Side-chain recognition between a minibinder and N-acetylmuramoyl-L-alanine amidase

The site on N-acetylmuramoyl-L-alanine amidase posed a problem of mixed chemistry. Hydrophobic side chains on its helices and strands lay among charged residues and polar loops, so a binder had to cover nonpolar surface while accommodating groups that prefer water.

Target sequence: MSSRPINLIVIHCAATPNGRRTTVEDVNAWHRERGFRRSPEFRARQNPSLDAIGYHFFIQINGAIATGRHLDEIGAHVQGYNQKSIGVCMAGTDKFSTAQWDTLRGNVRLLMEMYPEARVVGHRDLPKVAKSCPGFNVADWLRGDMEPLAGHEFEVNRA

Starting 70-residue minibinder: MKDLLIEIERNPSYPYGETLLIVKEFDPKSGRFKAVFKSLFSEENIKDIIKKFKAQGAKQVSKNRYLFIR

All structures and binding effects were computed rather than measured. Each mutant was made from, and compared with, the best design so far, called the incumbent.

1. The predicted interface after L4F+F37V+E44H+R70G was far less stable, and the starting design stayed. Binder L4 had rested against target R109, and binder F37 against target I65, G106, N107 and L110. Binder E44 and R70 had formed salt bridges with target R45 and E113, respectively. The mutant could not be placed reliably, and no single substitution could be blamed.

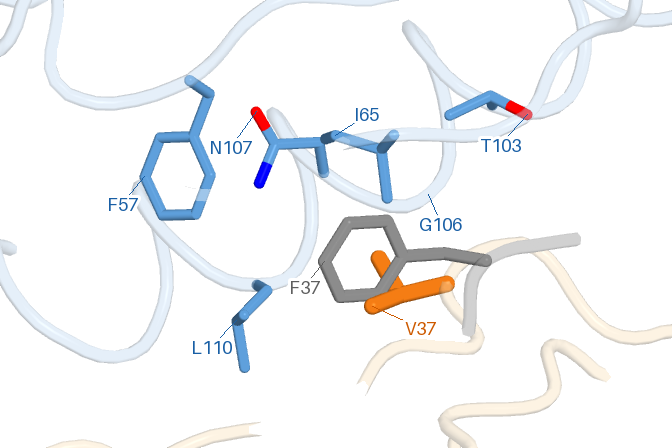
F37V overlaid on the earlier pose near target I65, G106, N107 and L110, with the old side chain gray, the new one orange and target residues blue. Dashes in these pictures mark polar contacts in a single prediction; the description keeps to bonds found in a majority of the models.

2. Once K52N was introduced, the design became a weaker binder in the model and was set aside. K52, on the binder's helix, had lain against target M114 and Y115. Asparagine lacks lysine's long hydrocarbon stem, a possible cause, although the mutant's binding geometry was uncertain.

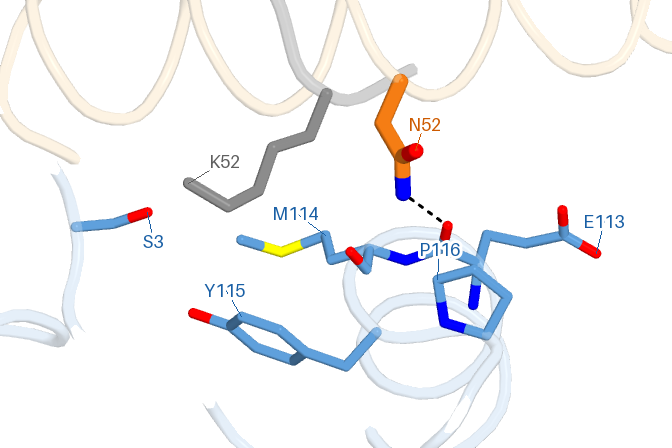
K52N beside target M114, Y115 and P116.

3. The S42E mutant looked like neither a better nor a worse binder in the prediction and was not kept. The binder's loop serine had only grazed target R45 and Q46, whereas glutamate paired with target R45 and hydrogen-bonded to H70. The cost of desolvating a charge may have offset these gains.

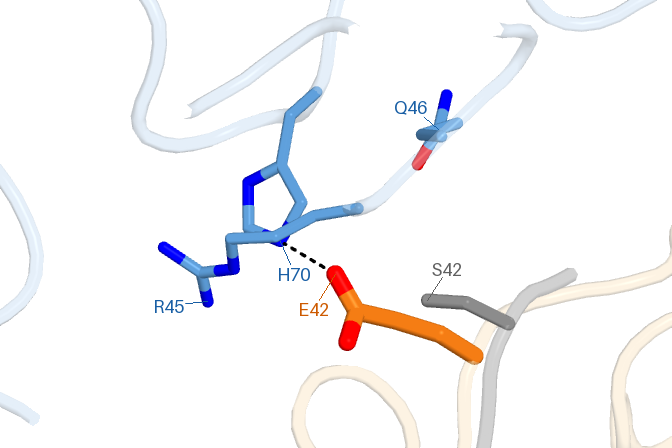
S42E beside target R45, Q46 and H70.

4. The modelled interface after K52F was less stable, so lysine stayed. No dependable arrangement emerged to show whether the ring could take over its packing against target M114 and Y115. Together with K52N, this suggested a need for lysine's reach, flexibility or charge, which hydrophobicity alone did not meet.

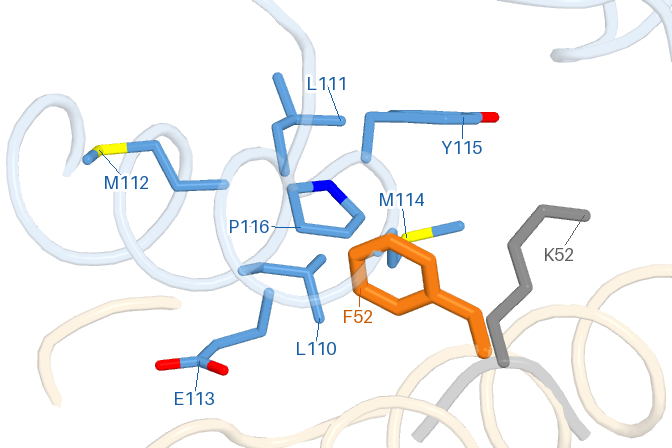
K52F overlaid on the earlier pose near target M114 and Y115.

5. With S39I, the design became a tighter predicted binder and the new incumbent. Serine on the binder's third strand had scarcely reached target I65 and T67, while isoleucine packed against both and against F57. The branched hydrocarbon probably buried a patch that the small hydroxyl side chain had left poorly covered.

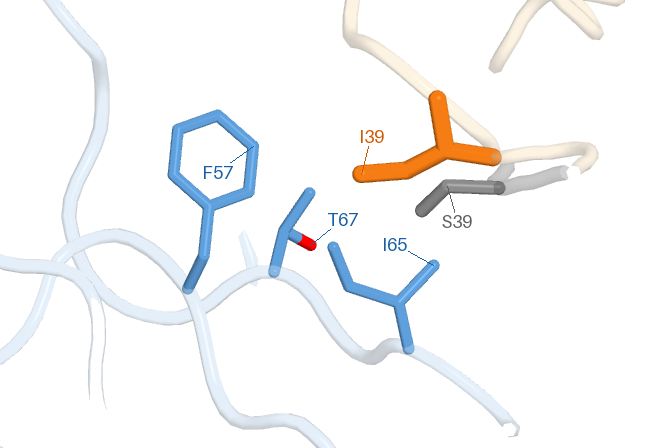
S39I beside target F57, I65 and T67.

6. The F68K mutant was predicted to bind about as well as the incumbent and was not retained. On the binder's fifth strand, ring packing against target E113 gave way to a salt bridge with the same residue. The two ways of meeting this glutamate appeared roughly equivalent.

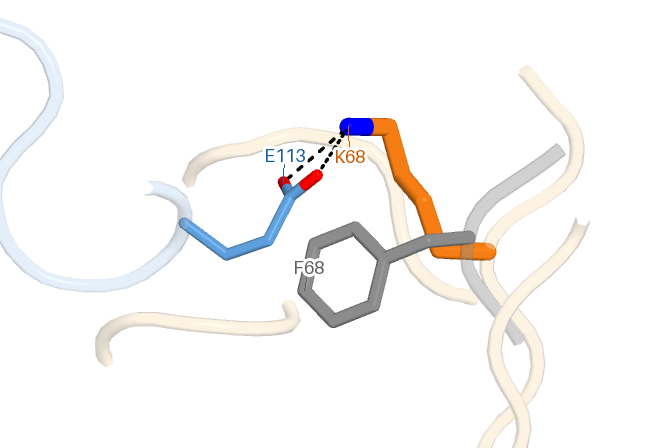
F68K beside target E113.

7. After L4S, the computed interface was less stable, and leucine was kept. Its packing from the binder's first strand against target R109 disappeared, and serine found no lasting partner. Binder M1 and K2 also lost hold of that arginine, suggesting that leucine helped seat the whole amino terminus.

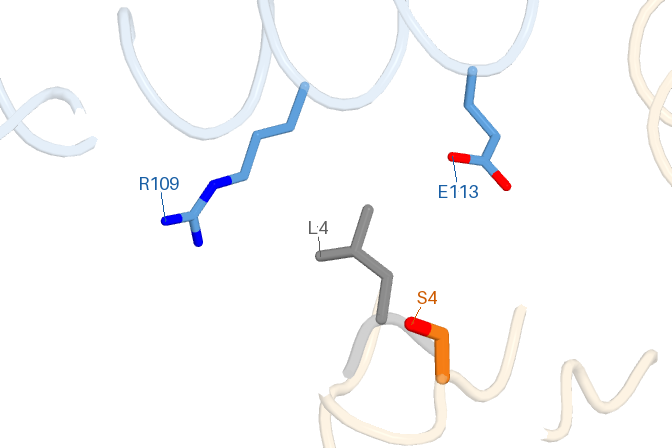
L4S beside target R109 and E113.

8. Once K2A+F37K+F41L+E44R was introduced, predicted binding became far weaker, and the incumbent stood. The substitutions put a charge where binder F37 had met target I65 and L110, removed the ring that had covered target F57 and T67, and reversed the charge facing target R45. Any of these might have hurt, but they were not separated, and no trustworthy complex emerged.

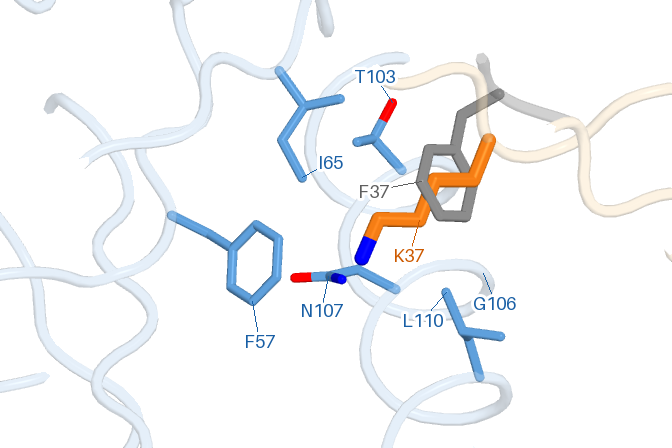
F37K overlaid on the earlier pose near target I65, G106 and L110.

9. The L4D mutant looked like a worse binder in the model and was dropped. Aspartate replaced leucine's packing against target R109 with a salt bridge, but also approached the like-charged target E113. Since neutral serine had also fared worse, lost nonpolar packing was the likelier common cause.

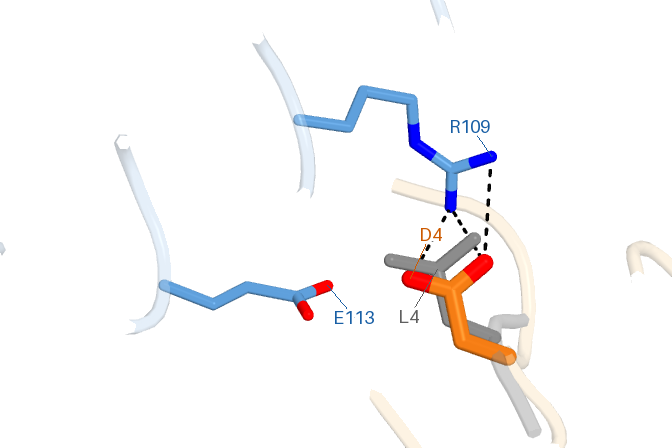
L4D beside target R109 and E113.

10. The interface after Q56K was predicted to be less stable, so glutamine remained. This residue on the binder's helix left target P116 to form a salt bridge with E113. Meanwhile, binder K2 lost its backbone hydrogen bond to target R109, and binder I49 lost contact with target L71. The new ion pair apparently did not repay the losses.

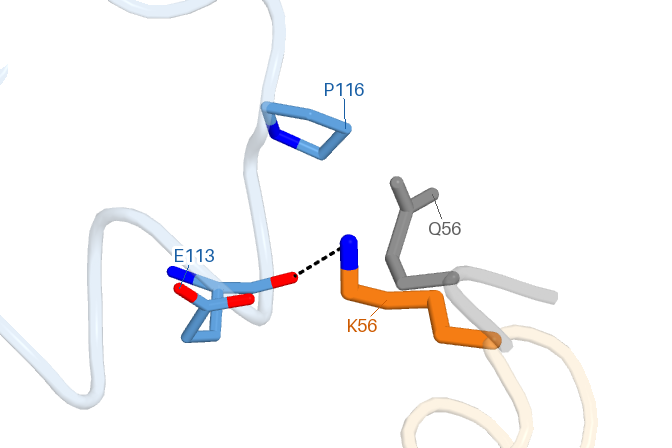
Q56K beside target E113 and P116.

11. With F37A, the design became a far tighter predicted binder and replaced the incumbent. The ring on the binder's third strand had touched target I65, G106, N107 and L110, whereas alanine sat against target T103 and G106. Binder V23 also reached target G106, and binder F41 reached target L110. Glycine leaves a helix surface open to close approach, and the bulky ring had probably held the binder's sheet away.

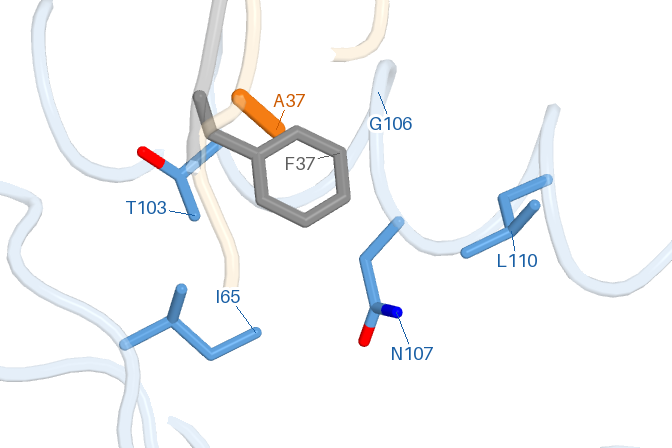
F37A beside target T103, G106 and L110.

12. The L4H+D48A+I49V+K51I mutant looked like a far worse binder in the calculation and was discarded. Binder residue 4 shifted from target R109 to E113, and binder K2 lost its backbone bond to target R109. On the binder's helix, A48 removed a like-charge approach to target D72, V49 still met target M114, and I51 had no steady partner. The result agreed with earlier losses of L4 but did not isolate that cause.

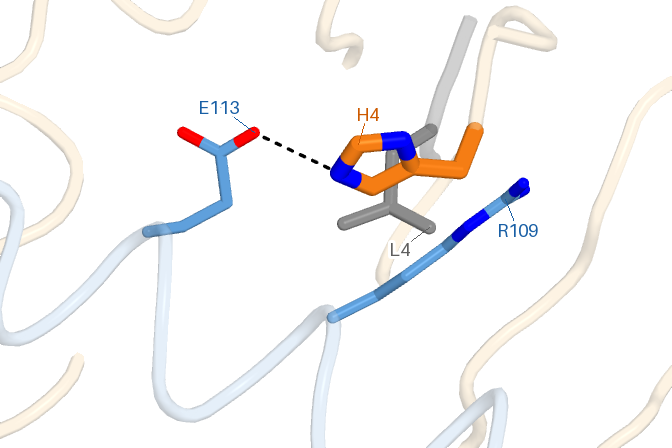
L4H beside target R109 and E113.

13. The modelled interface after K2R was about as stable as before, and the incumbent was unchanged. In the binder's terminal loop, arginine kept the backbone bond to target R109 and added a salt bridge to target E147. It also neared the positive target R105, which may have cancelled the benefit.

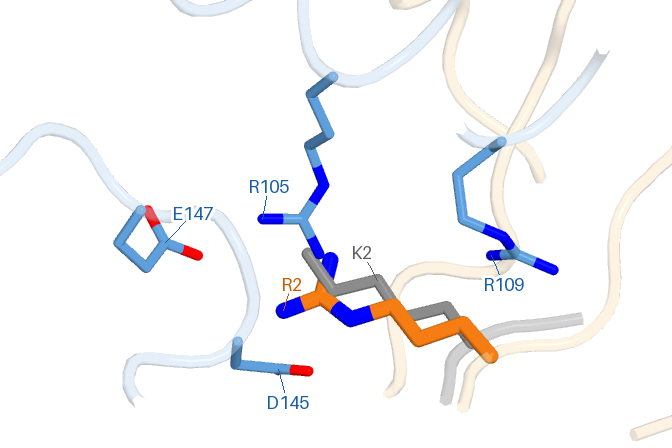
K2R beside target R105, R109, D145 and E147.

14. Once K2R+N45I+F53I+F68L was introduced, predicted binding became tighter, and all four substitutions were carried forward. Binder R2 paired with target D145 and E147. On the binder's helix, I45 traded hydrogen bonds for packing against target Q46 and H70, while I53 largely withdrew from target L110. Binder L68 preserved packing against target E113, and binder Y16 and E18 newly engaged the target loop from N47 to S49. The gain belonged to the combination, since K2R alone had made little difference and the others were not tested singly.

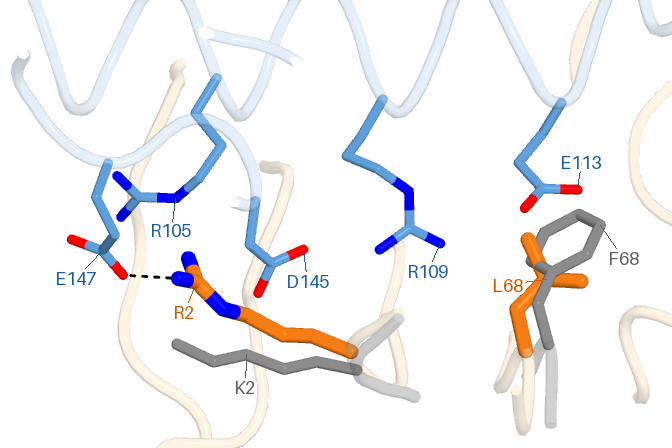
K2R and F68L with target R105, R109, E113, D145 and E147.

15. The I53L mutant looked neither better nor worse in predicted binding and was not adopted. Leucine on the binder's helix packed against target L110 and E113, which isoleucine had only brushed. Binder V36, however, lost contacts with target D102 and T103, perhaps balancing the gain.

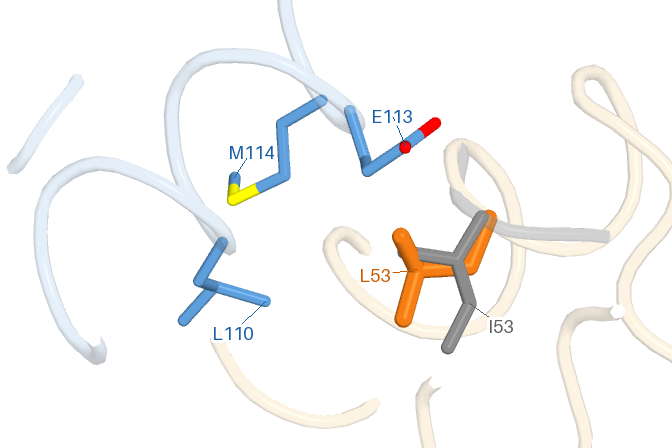
I53L beside target L110, E113 and M114.

16. After F41S, the computed interface was less stable, and phenylalanine was retained. Its ring, on the binder's third strand, had covered target F57 and T67, whereas serine made only glancing contact with target Q46 and T67. Loss of aromatic packing was the likely cause.

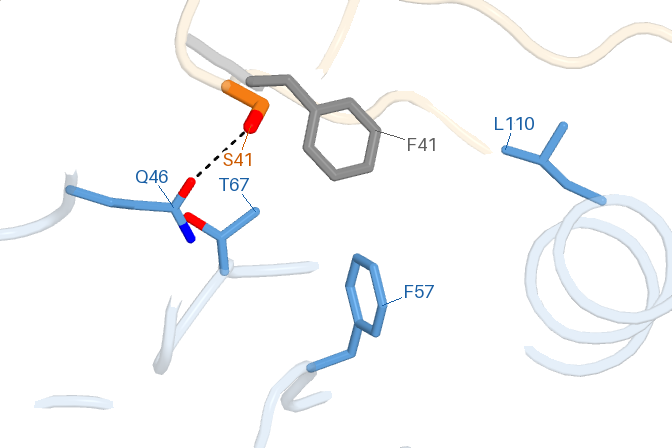
F41S beside target Q46, F57 and T67.

The best design was mutant 14, which carried K2R+F37A+S39I+N45I+F53I+F68L relative to the start. Its interface was modelled with confidence, and it was predicted to bind far better than the starting design.

Final sequence: MRDLLIEIERNPSYPYGETLLIVKEFDPKSGRFKAVAKILFSEEIIKDIIKKIKAQGAKQVSKNRYLLIR

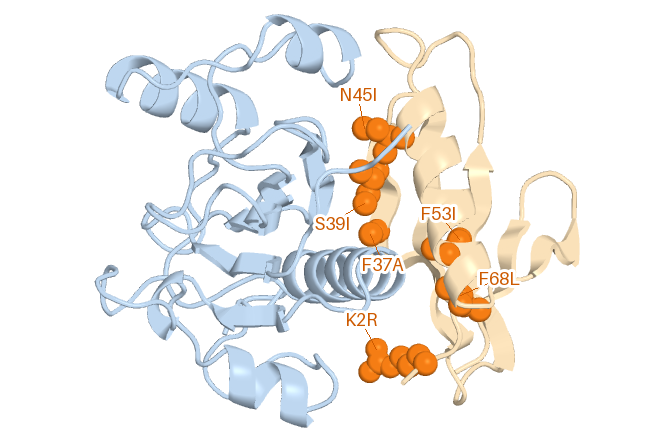
The final complex, with the target pale blue, the binder pale orange and side chains that differ from the start as orange spheres.

The predictions favored a binder whose third strand matched the target's contours: a small alanine at 37 against target G106, a branched hydrophobe at 39 against target F57 and I65, and a phenyl ring at 41 over target F57 and T67. Around this core they favored binder L4 against target R109, binder K52 along target M114 and Y115, and binder Q56 beside target P116. Binder R2 and I45 were supported only as part of a combination, while positions 53 and 68 tolerated some variety. The predictions argued against a bulky ring at binder position 37 and small polar side chains at 4, 39 or 41. They also gave no reason to sacrifice packing for charge pairing, since no single substitution that added a salt bridge improved expected binding.